Replacements in a minibinder against a bacterial histidine kinase

The target is a bacterial histidine kinase, possibly a single domain of it.

Target sequence: MSDFSGRNPAIILVEDEPDILIILHRLMRDLTGGYDIITVNSGADALAQIALRRVPLVITDYNMPGMNGLQLAAAIKETSPDTSVVMITAYATPELEKRAREQRIDYYLPKPFPLDRLEQIVRDVLRK

Starting binder: MSRSAGGLTDAELFELFKQRMREFFERVERRAREHGESGAAVIRNLREFRRLMAEYRRELKEAQ

Predicted starting complex, target first:
């Protein structure tokens, strides 16, 4: 267990749609205190943040250039098993949902997703 | 004092957006019960979801 004293814990958003980012930032501000809300544009940048500070929650899109959301989740579980991963996708195919279950994605949210569902997920994760 | 966006605060705009999203999901659930889900319905629901989010972002911009 790493102690990153001197830095606030972070919630990482791996998402590039401005409309979604505004909503996610607002939700995180309303639900949390004492967390830095950090937007990155790649899985590699997300992993770099996890190496530098405590990250209880990552919210990622599935479709990203390079490392996709499933690959990112797998890498997170190998290096920071206490980090919860929420994967959001614009489509829910049976194959993607099956792969998400096999990779032990903590929370899988097809778009459109209810805001109340996301709020509950965040509360559950951060109570720990 | 802001003179844009009907004078709603950021908090009031977000609450309005959350209300619109709840109403949207009520419509989605009702349509699914009445007509089932089809590929066309999935696409339509995703478009409406995105439209609601874009409207919120625009309203925030106008309030600044």
């Amino acid at each position: 267990m790493s102690d990153f004293s001197g830095r606030n814990p972070a919630i990482i958003l791996v998402e590039d749609e401005p409309d979604i980012l505004i909503i996610l930032h607002r939700l995180m501000r309303d639900l949390t205190g004492g967390y830095d809300i950090i937007t990155v544009n790649s899985g590699a940048d997300a992993l770099a943040q996890i190496a530098l500070r405590r990250v209880p929650l990552v919210i990622t899109d599935y479709n990203m250039p390079g490392m996709n959301g499933l690959q990112l989740a797998a890498a997170i579980k190998e290096t920071s098993p206490d980090t919860s991963v929420v994967m959001i996708t614009a489509y829910a195919t049976p194959e993607l949902e099956k792969r998400a279950r096999e990779q032990r994605i903590d929370y899988y949210l097809p778009k459109p997703f209810p805001l109340d569902r996301l709020e509950q997920i965040v509360r559950d994760v951060l109570r720990k | 004092m802001s003179r844009s966006a009907g004078g709603l605060t950021d908090a009031e705009l977000f609450e309005l957006f959350k209300q619109r999203m709840r109403e949207f999901f009520e419509r989605v659930e009702r349509r699914a019960r009445e007509h089932g889900e089809s590929g066309a319905a999935v696409i339509r629901n995703l478009r409406e979801f995105r439209r609601l989010m874009a409207e919120y972002r625009r309203e925030l911009k106008e309030a600044q």

All structures and outcomes here are model predictions, and none comes from an experiment.

In the starting binder, p.Phe14Leu/p.Lys18Arg/p.Met53Phe sharply reduces predicted binding. The pose shifts: binder position 14 leaves target Arg26 and Leu27, position 18 trades target Leu115 and Glu119 for a salt bridge with Asp45, and position 53 leaves target Ile20 and Ile23 for a patch around Leu47. The start remains the best design so far.

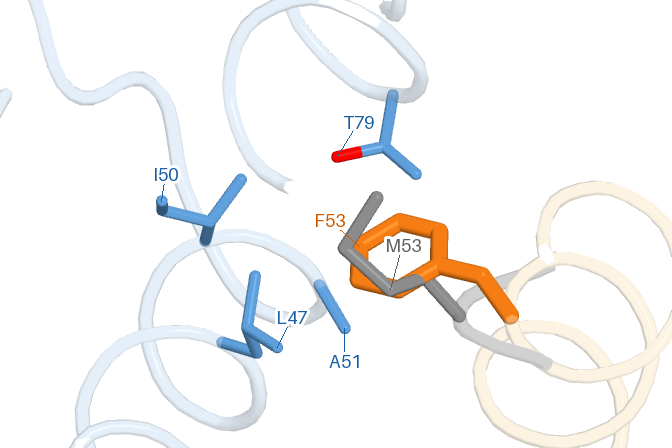
p.Met53Phe near target Leu47, Ile50, Ala51 and Thr79, with the old binder laid onto the new pose; old side chains are gray, new ones orange and target residues blue. Only one of the repeated predictions is pictured each time, with dashes for its possible hydrogen bonds; the text goes by what most predictions agree on, which may be fewer bonds.

With p.Phe25Leu/p.Ala54Arg/p.Tyr56Arg, the binder is predicted to rank far below the start. No reliable pose emerges. The mutant gives up two binder rings, Phe25 against target Pro112, Phe113 and Pro114, and Tyr56 against target Ile22 and Ile23. Arginine may be too polar for those isoleucines.

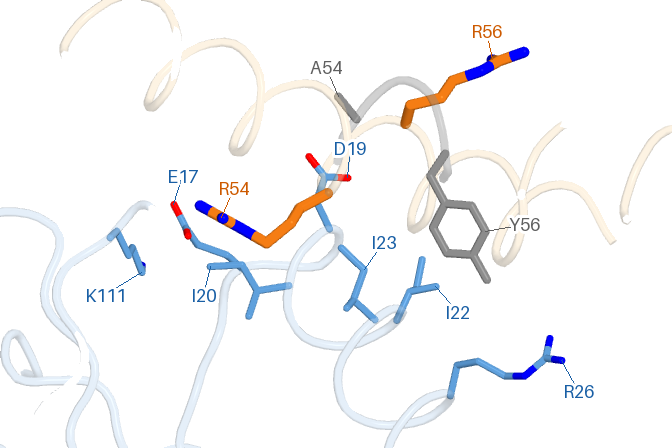
p.Tyr56Arg and p.Ala54Arg laid onto the earlier pose, near target Asp19, Ile22 and Ile23.

The model flags p.Phe17Met/p.Arg22Glu/p.Phe49Ala for a large affinity loss. It cannot place the mutant with confidence. Binder Phe17 normally covers target Ile23 and Leu115, and Phe49 covers target Lys111 through Phe113, so lost hydrophobic packing is a plausible cause. Binder Arg22 only grazes target Asp116.

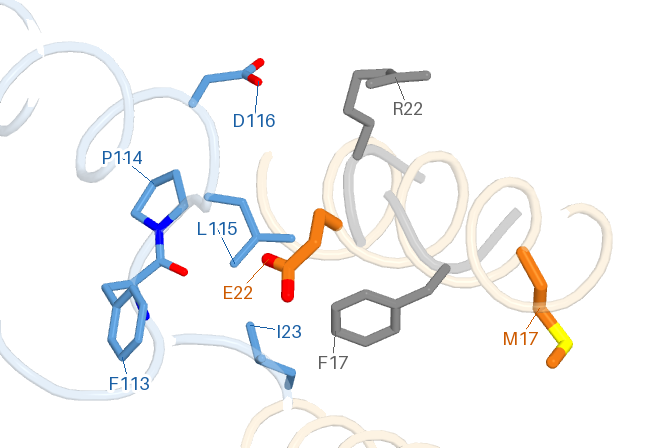
p.Phe17Met and p.Arg22Glu laid onto the earlier pose, near target Ile23, Leu115 and Asp116.

Basically, p.Phe49Ile/p.Arg50Tyr/p.Arg57Leu pushes predicted binding far downward. The pose is again uncertain. Besides the ring at binder position 49, the mutant removes the charges behind two salt bridges, binder Arg50 to target Glu17 and binder Arg57 to target Asp19.

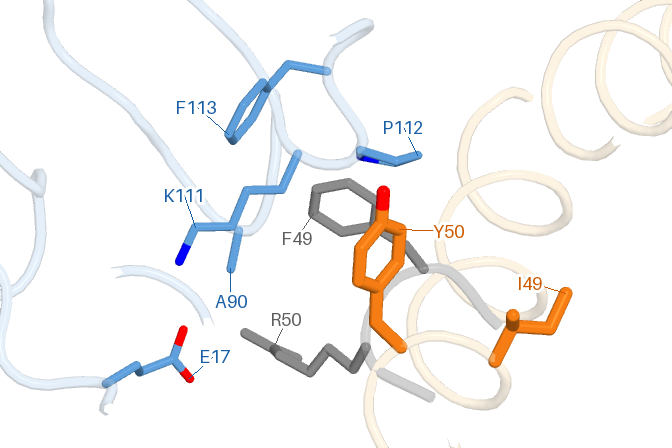
p.Arg50Tyr and p.Phe49Ile laid onto the earlier pose, near target Glu17, Lys111 and Phe113.

Against the target, p.Asp10Glu/p.Phe49Trp/p.Ala54Ser is predicted to perform better than the start. Binder Trp49 keeps the packing on target Lys111 through Phe113, and its larger ring may cover them more fully. Position 54 still just brushes target Asp19. The gain comes despite losing a backbone hydrogen bond between binder position 10 and target Arg26, and binder Tyr56's contact with target Ile22. All three replacements carry forward into the new best design so far.

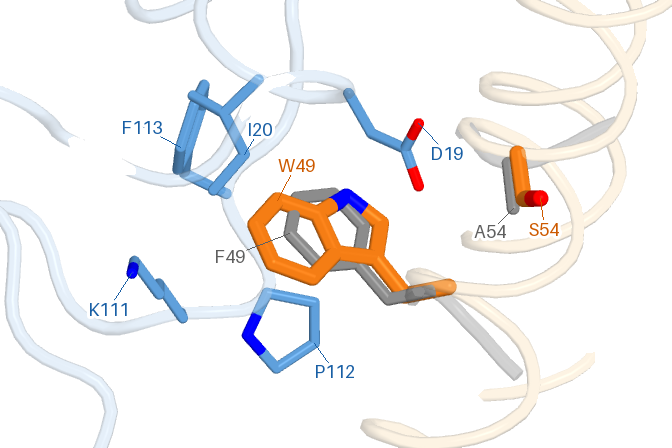
p.Phe49Trp and p.Ala54Ser near target Asp19, Lys111, Pro112 and Phe113.

In this binder, p.Leu46Ile/p.Met53Trp/p.Ser54Asp greatly reduces expected binding. No dependable pose is found. Tryptophan may be too bulky where binder Met53 meets target Ile20 and Ile23, and the new aspartate could repel target Asp19. Binder position 46, which rests on target Lys111, changes shape too.

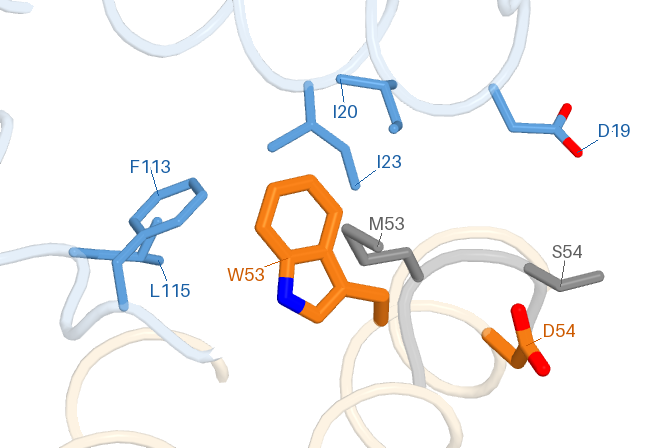
p.Met53Trp and p.Ser54Asp near target Asp19, Ile20 and Ile23.

With p.Ala11Asp/p.Phe14Trp/p.Met53Ala, the binder is predicted to rank above the best design so far. Binder Asp11 turns a faint contact with target Arg26 into a salt bridge. Trp14 keeps target Arg26 and Leu27, reaches Ile23, and hydrogen bonds to Asp30, which phenylalanine's ring cannot do. Ala53 sits on target Asp19 instead of the isoleucines. Binder Tyr56 regains target Ile22, while binder Lys18 loses its bridge to target Glu119. The three replacements share the credit, and this mutant becomes the best design so far.

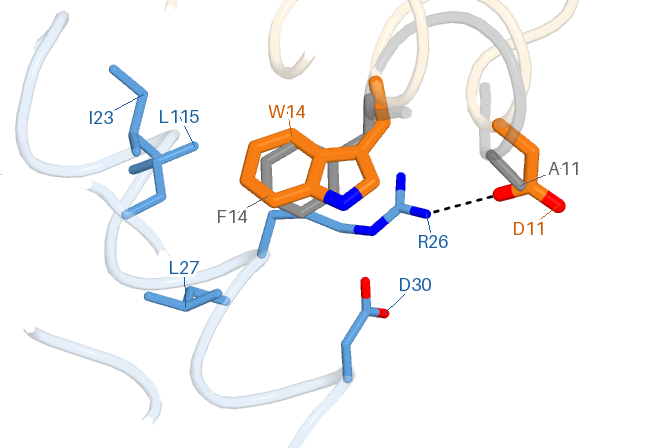
p.Phe14Trp and p.Ala11Asp near target Ile23, Arg26, Leu27 and Asp30.

The prediction for p.Asp11Tyr/p.Lys18Phe/p.Phe25Leu is a steep affinity loss. The model settles on no pose. Tyrosine cannot keep the salt bridge to target Arg26, binder position 18 turns aromatic beside target Leu115, and position 25 again loses its ring.

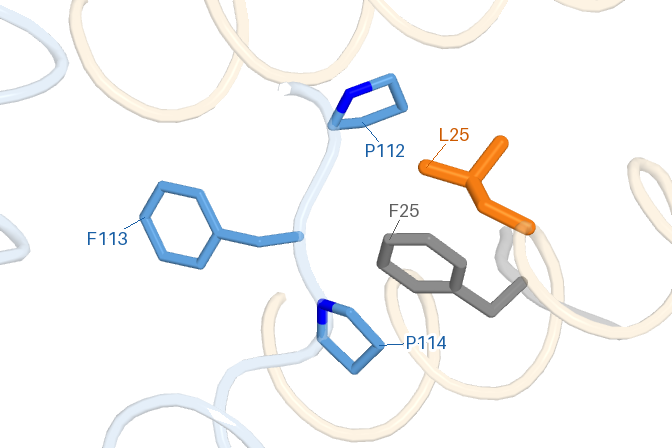
p.Phe25Leu laid onto the earlier pose, near target Pro112, Phe113 and Pro114.

Overall, p.Glu10Met/p.Met21Arg/p.Phe25Trp drives computed binding sharply down. Binder Trp25 keeps the same target partners, and Arg21 stays on target Leu115 while adding a hydrogen bond to the backbone of Phe113. Binder Leu46 gains target Pro112, but binder Phe17 loses target Leu115. Burying a charge at position 21 may cost more than the new bond repays.

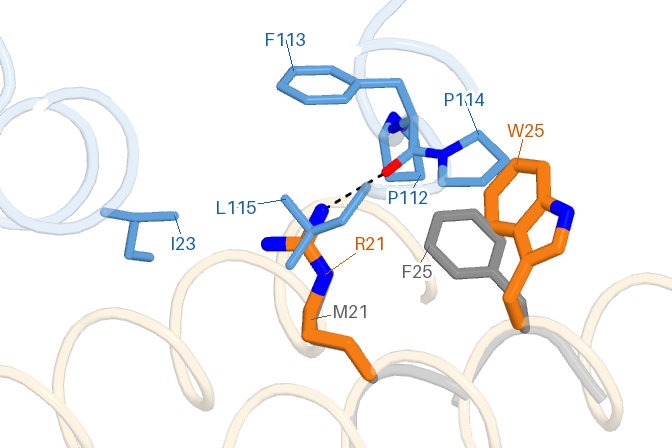
p.Phe25Trp and p.Met21Arg near target Pro112, Phe113, Pro114 and Leu115.

The p.Ser2Pro/p.Val28Arg/p.Asn45Asp mutant is predicted to perform on par with the best design so far. Binder position 2 lies in a loop with no lasting target contact. Arg28 picks up a glancing contact with target Pro112 and position 45 loses one. None of these replacements is kept.

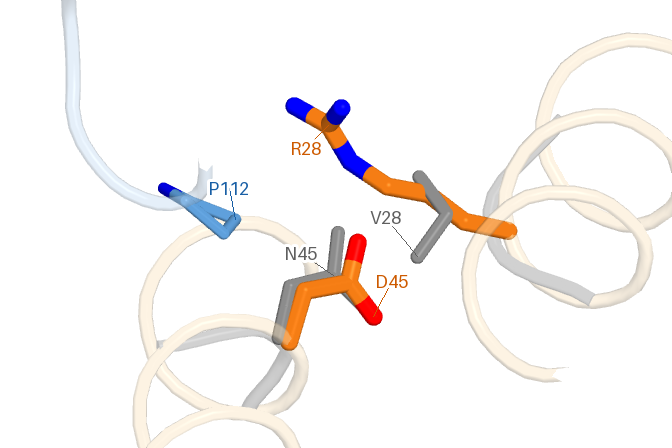
p.Val28Arg and p.Asn45Asp near target Pro112.

In this binder, p.Val28Arg/p.Asn45Asp/p.Glu55Asp leaves predicted binding about the same. The exchange at target Pro112 recurs, and binder position 55 stays clear of the target with either acid. These positions appear peripheral.

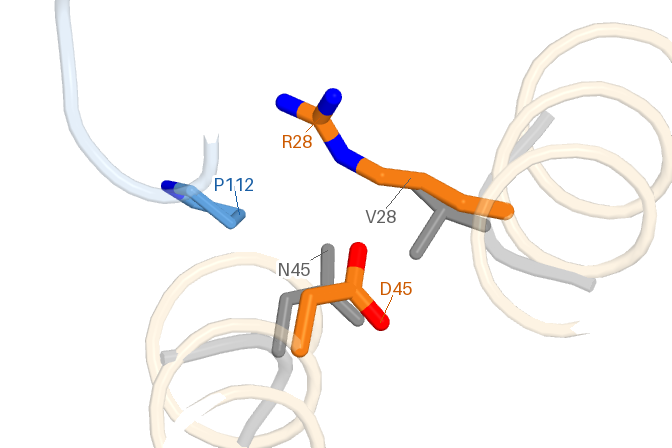
p.Val28Arg and p.Asn45Asp beside target Pro112.

With p.Phe24Trp/p.Ser54Thr/p.Arg57His, the binder is expected to rank alongside the best design so far. Binder position 24 still packs against target Pro112. His57 keeps target Pro18 and Ile22 and swaps the salt bridge with Asp19 for a hydrogen bond, while Thr54 also bonds to that aspartate. Hydrogen bonds may stand in for the charge pair. The replacements are not adopted.

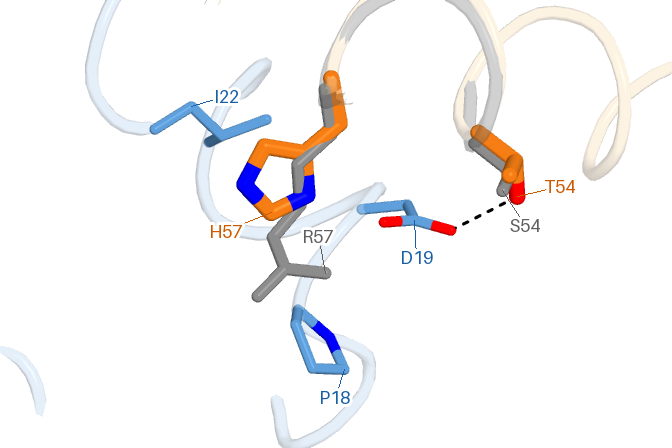
p.Arg57His and p.Ser54Thr near target Pro18, Asp19 and Ile22.

The model flags p.Asn45Met/p.Leu46Ile/p.Arg50Leu for an affinity loss. Binder Met45 gains packing on target Pro112, and position 46 retains target Ala90 and Lys111. Leu50, however, trades the salt bridge with target Glu17 for contact with Ile20, and binder Tyr56 loses target Ile23. The added hydrophobic contact seemingly fails to compensate.

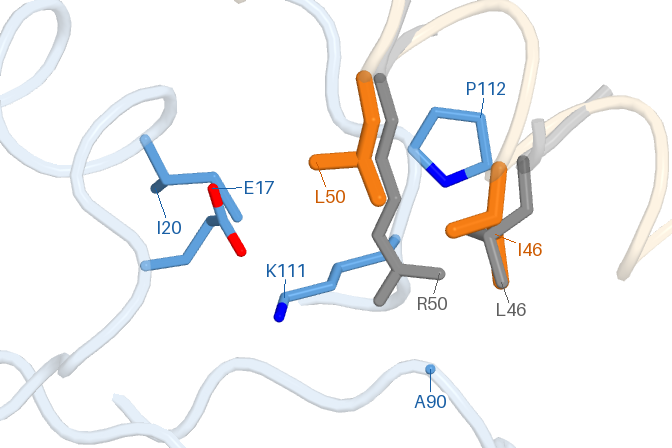
p.Leu46Ile and p.Arg50Leu near target Glu17, Ile20, Ala90 and Lys111.

Basically, p.Trp14Phe/p.Lys18Asn/p.Arg50Glu pushes predicted binding downward. Binder position 14 loses target Ile23 and the hydrogen bond to Asp30, Asn18 hardly reaches target Leu115, and binder Ala53 leaves target Asp19. Glu50 holds no stable contact: it removes a like-charge pairing with target Lys111 but probably creates one with Glu17.

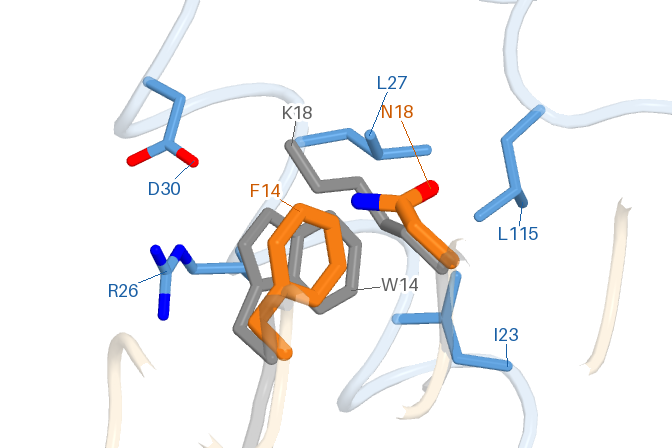
p.Trp14Phe and p.Lys18Asn near target Ile23, Arg26, Asp30 and Leu115.

Against the target, p.Met21Arg/p.Tyr56Phe/p.Arg57Phe is predicted to perform far worse than the best design so far. Its placement is unreliable. A charge again sits beside target Leu115, binder position 56 loses its hydroxyl, and Phe57, unlike arginine or histidine, offers target Asp19 no polar partner.

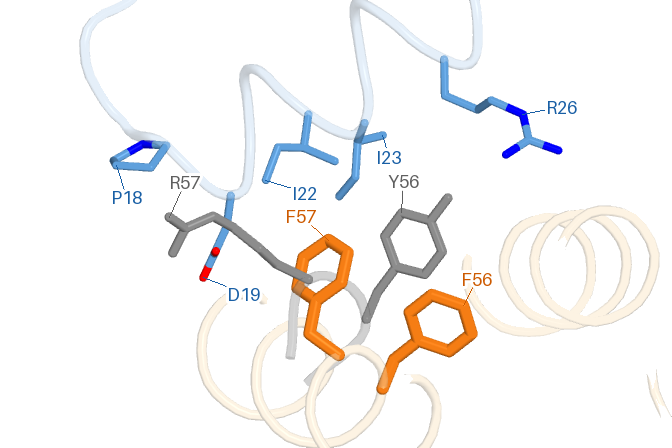
p.Arg57Phe and p.Tyr56Phe laid onto the earlier pose, near target Pro18, Asp19, Ile22 and Ile23.

In this binder, p.Phe25His/p.Ile43Glu/p.Ser54Ala does not appreciably alter predicted binding. Binder His25 keeps the packing on target Pro112 through Pro114 and adds a hydrogen bond to the backbone of Phe113, suggesting that a modest flat ring suits this site. Binder position 43 stays off the target and position 54 still skims target Asp19. The best design so far stands.

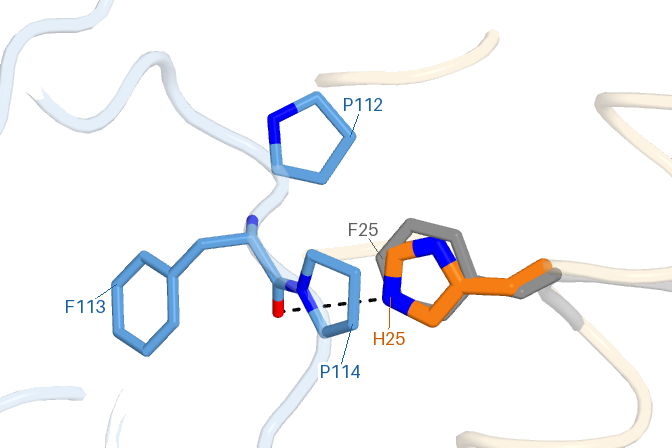
p.Phe25His near target Pro112, Phe113 and Pro114.

With p.Glu10Asp/p.Phe24Tyr/p.Asn45Ser, the binder is predicted to rank far below the best design so far. Binder Tyr24 still packs against target Pro112, and positions 10 and 45 keep their marginal contacts with target Arg26 and Pro112. The contacts do not explain the drop.

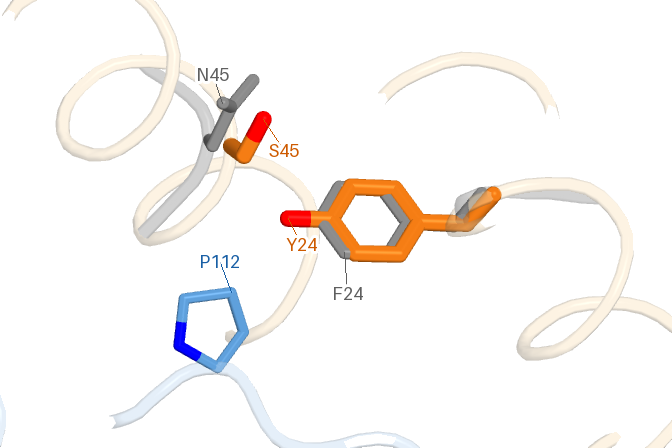
p.Phe24Tyr and p.Asn45Ser near target Pro112.

The prediction for p.Trp14Ser/p.Phe25Gly/p.Leu46Trp is a large affinity loss. No trustworthy pose results. The binder loses its rings on target Leu27 and on the Pro112 loop, glycine may weaken its first helix, and Trp46 may crowd target Ala90 and Lys111.

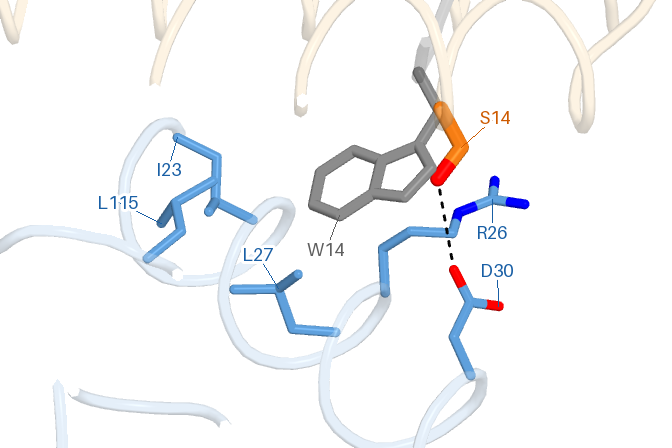
p.Trp14Ser near target Ile23, Arg26, Leu27 and Asp30.

The overall best is p.Asp10Glu/p.Ala11Asp/p.Phe14Trp/p.Phe49Trp/p.Met53Ala/p.Ala54Ser, predicted to bind far better than the start and with a confidently modelled interface.

Final binder: MSRSAGGLTEDELWELFKQRMREFFERVERRAREHGESGAAVIRNLREWRRLASEYRRELKEAQ

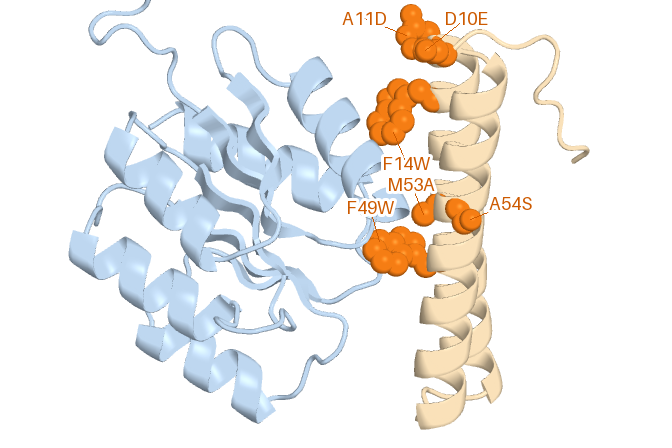
The final complex, with the target pale blue, the binder pale orange and side chains that differ from the start as orange spheres.

Because replacements come in groups, each position's preference is an inference. The predictions favor binder rings over the target's loop from Lys111 to Pro114: tryptophan at 49, phenylalanine or histidine at 25, and phenylalanine or tryptophan at 24, with Leu46 alongside. Binder Trp14, Phe17, Met21, Tyr56 and Leu60, with the long chain of Lys18, cover the hydrophobic surface of target Ile22, Ile23, Leu27 and Leu115.

The predictions also favor polar partners around that surface: binder Asp11 for target Arg26, Trp14 for target Asp30, Arg50 for target Glu17, and arginine at 57, or histidine together with Thr54, for target Asp19. Position 53 does well with small alanine. They disfavor large rings at 53, arginine at 21, nonaromatic residues at 14, 25 or 49, and removing the positive charge at 50.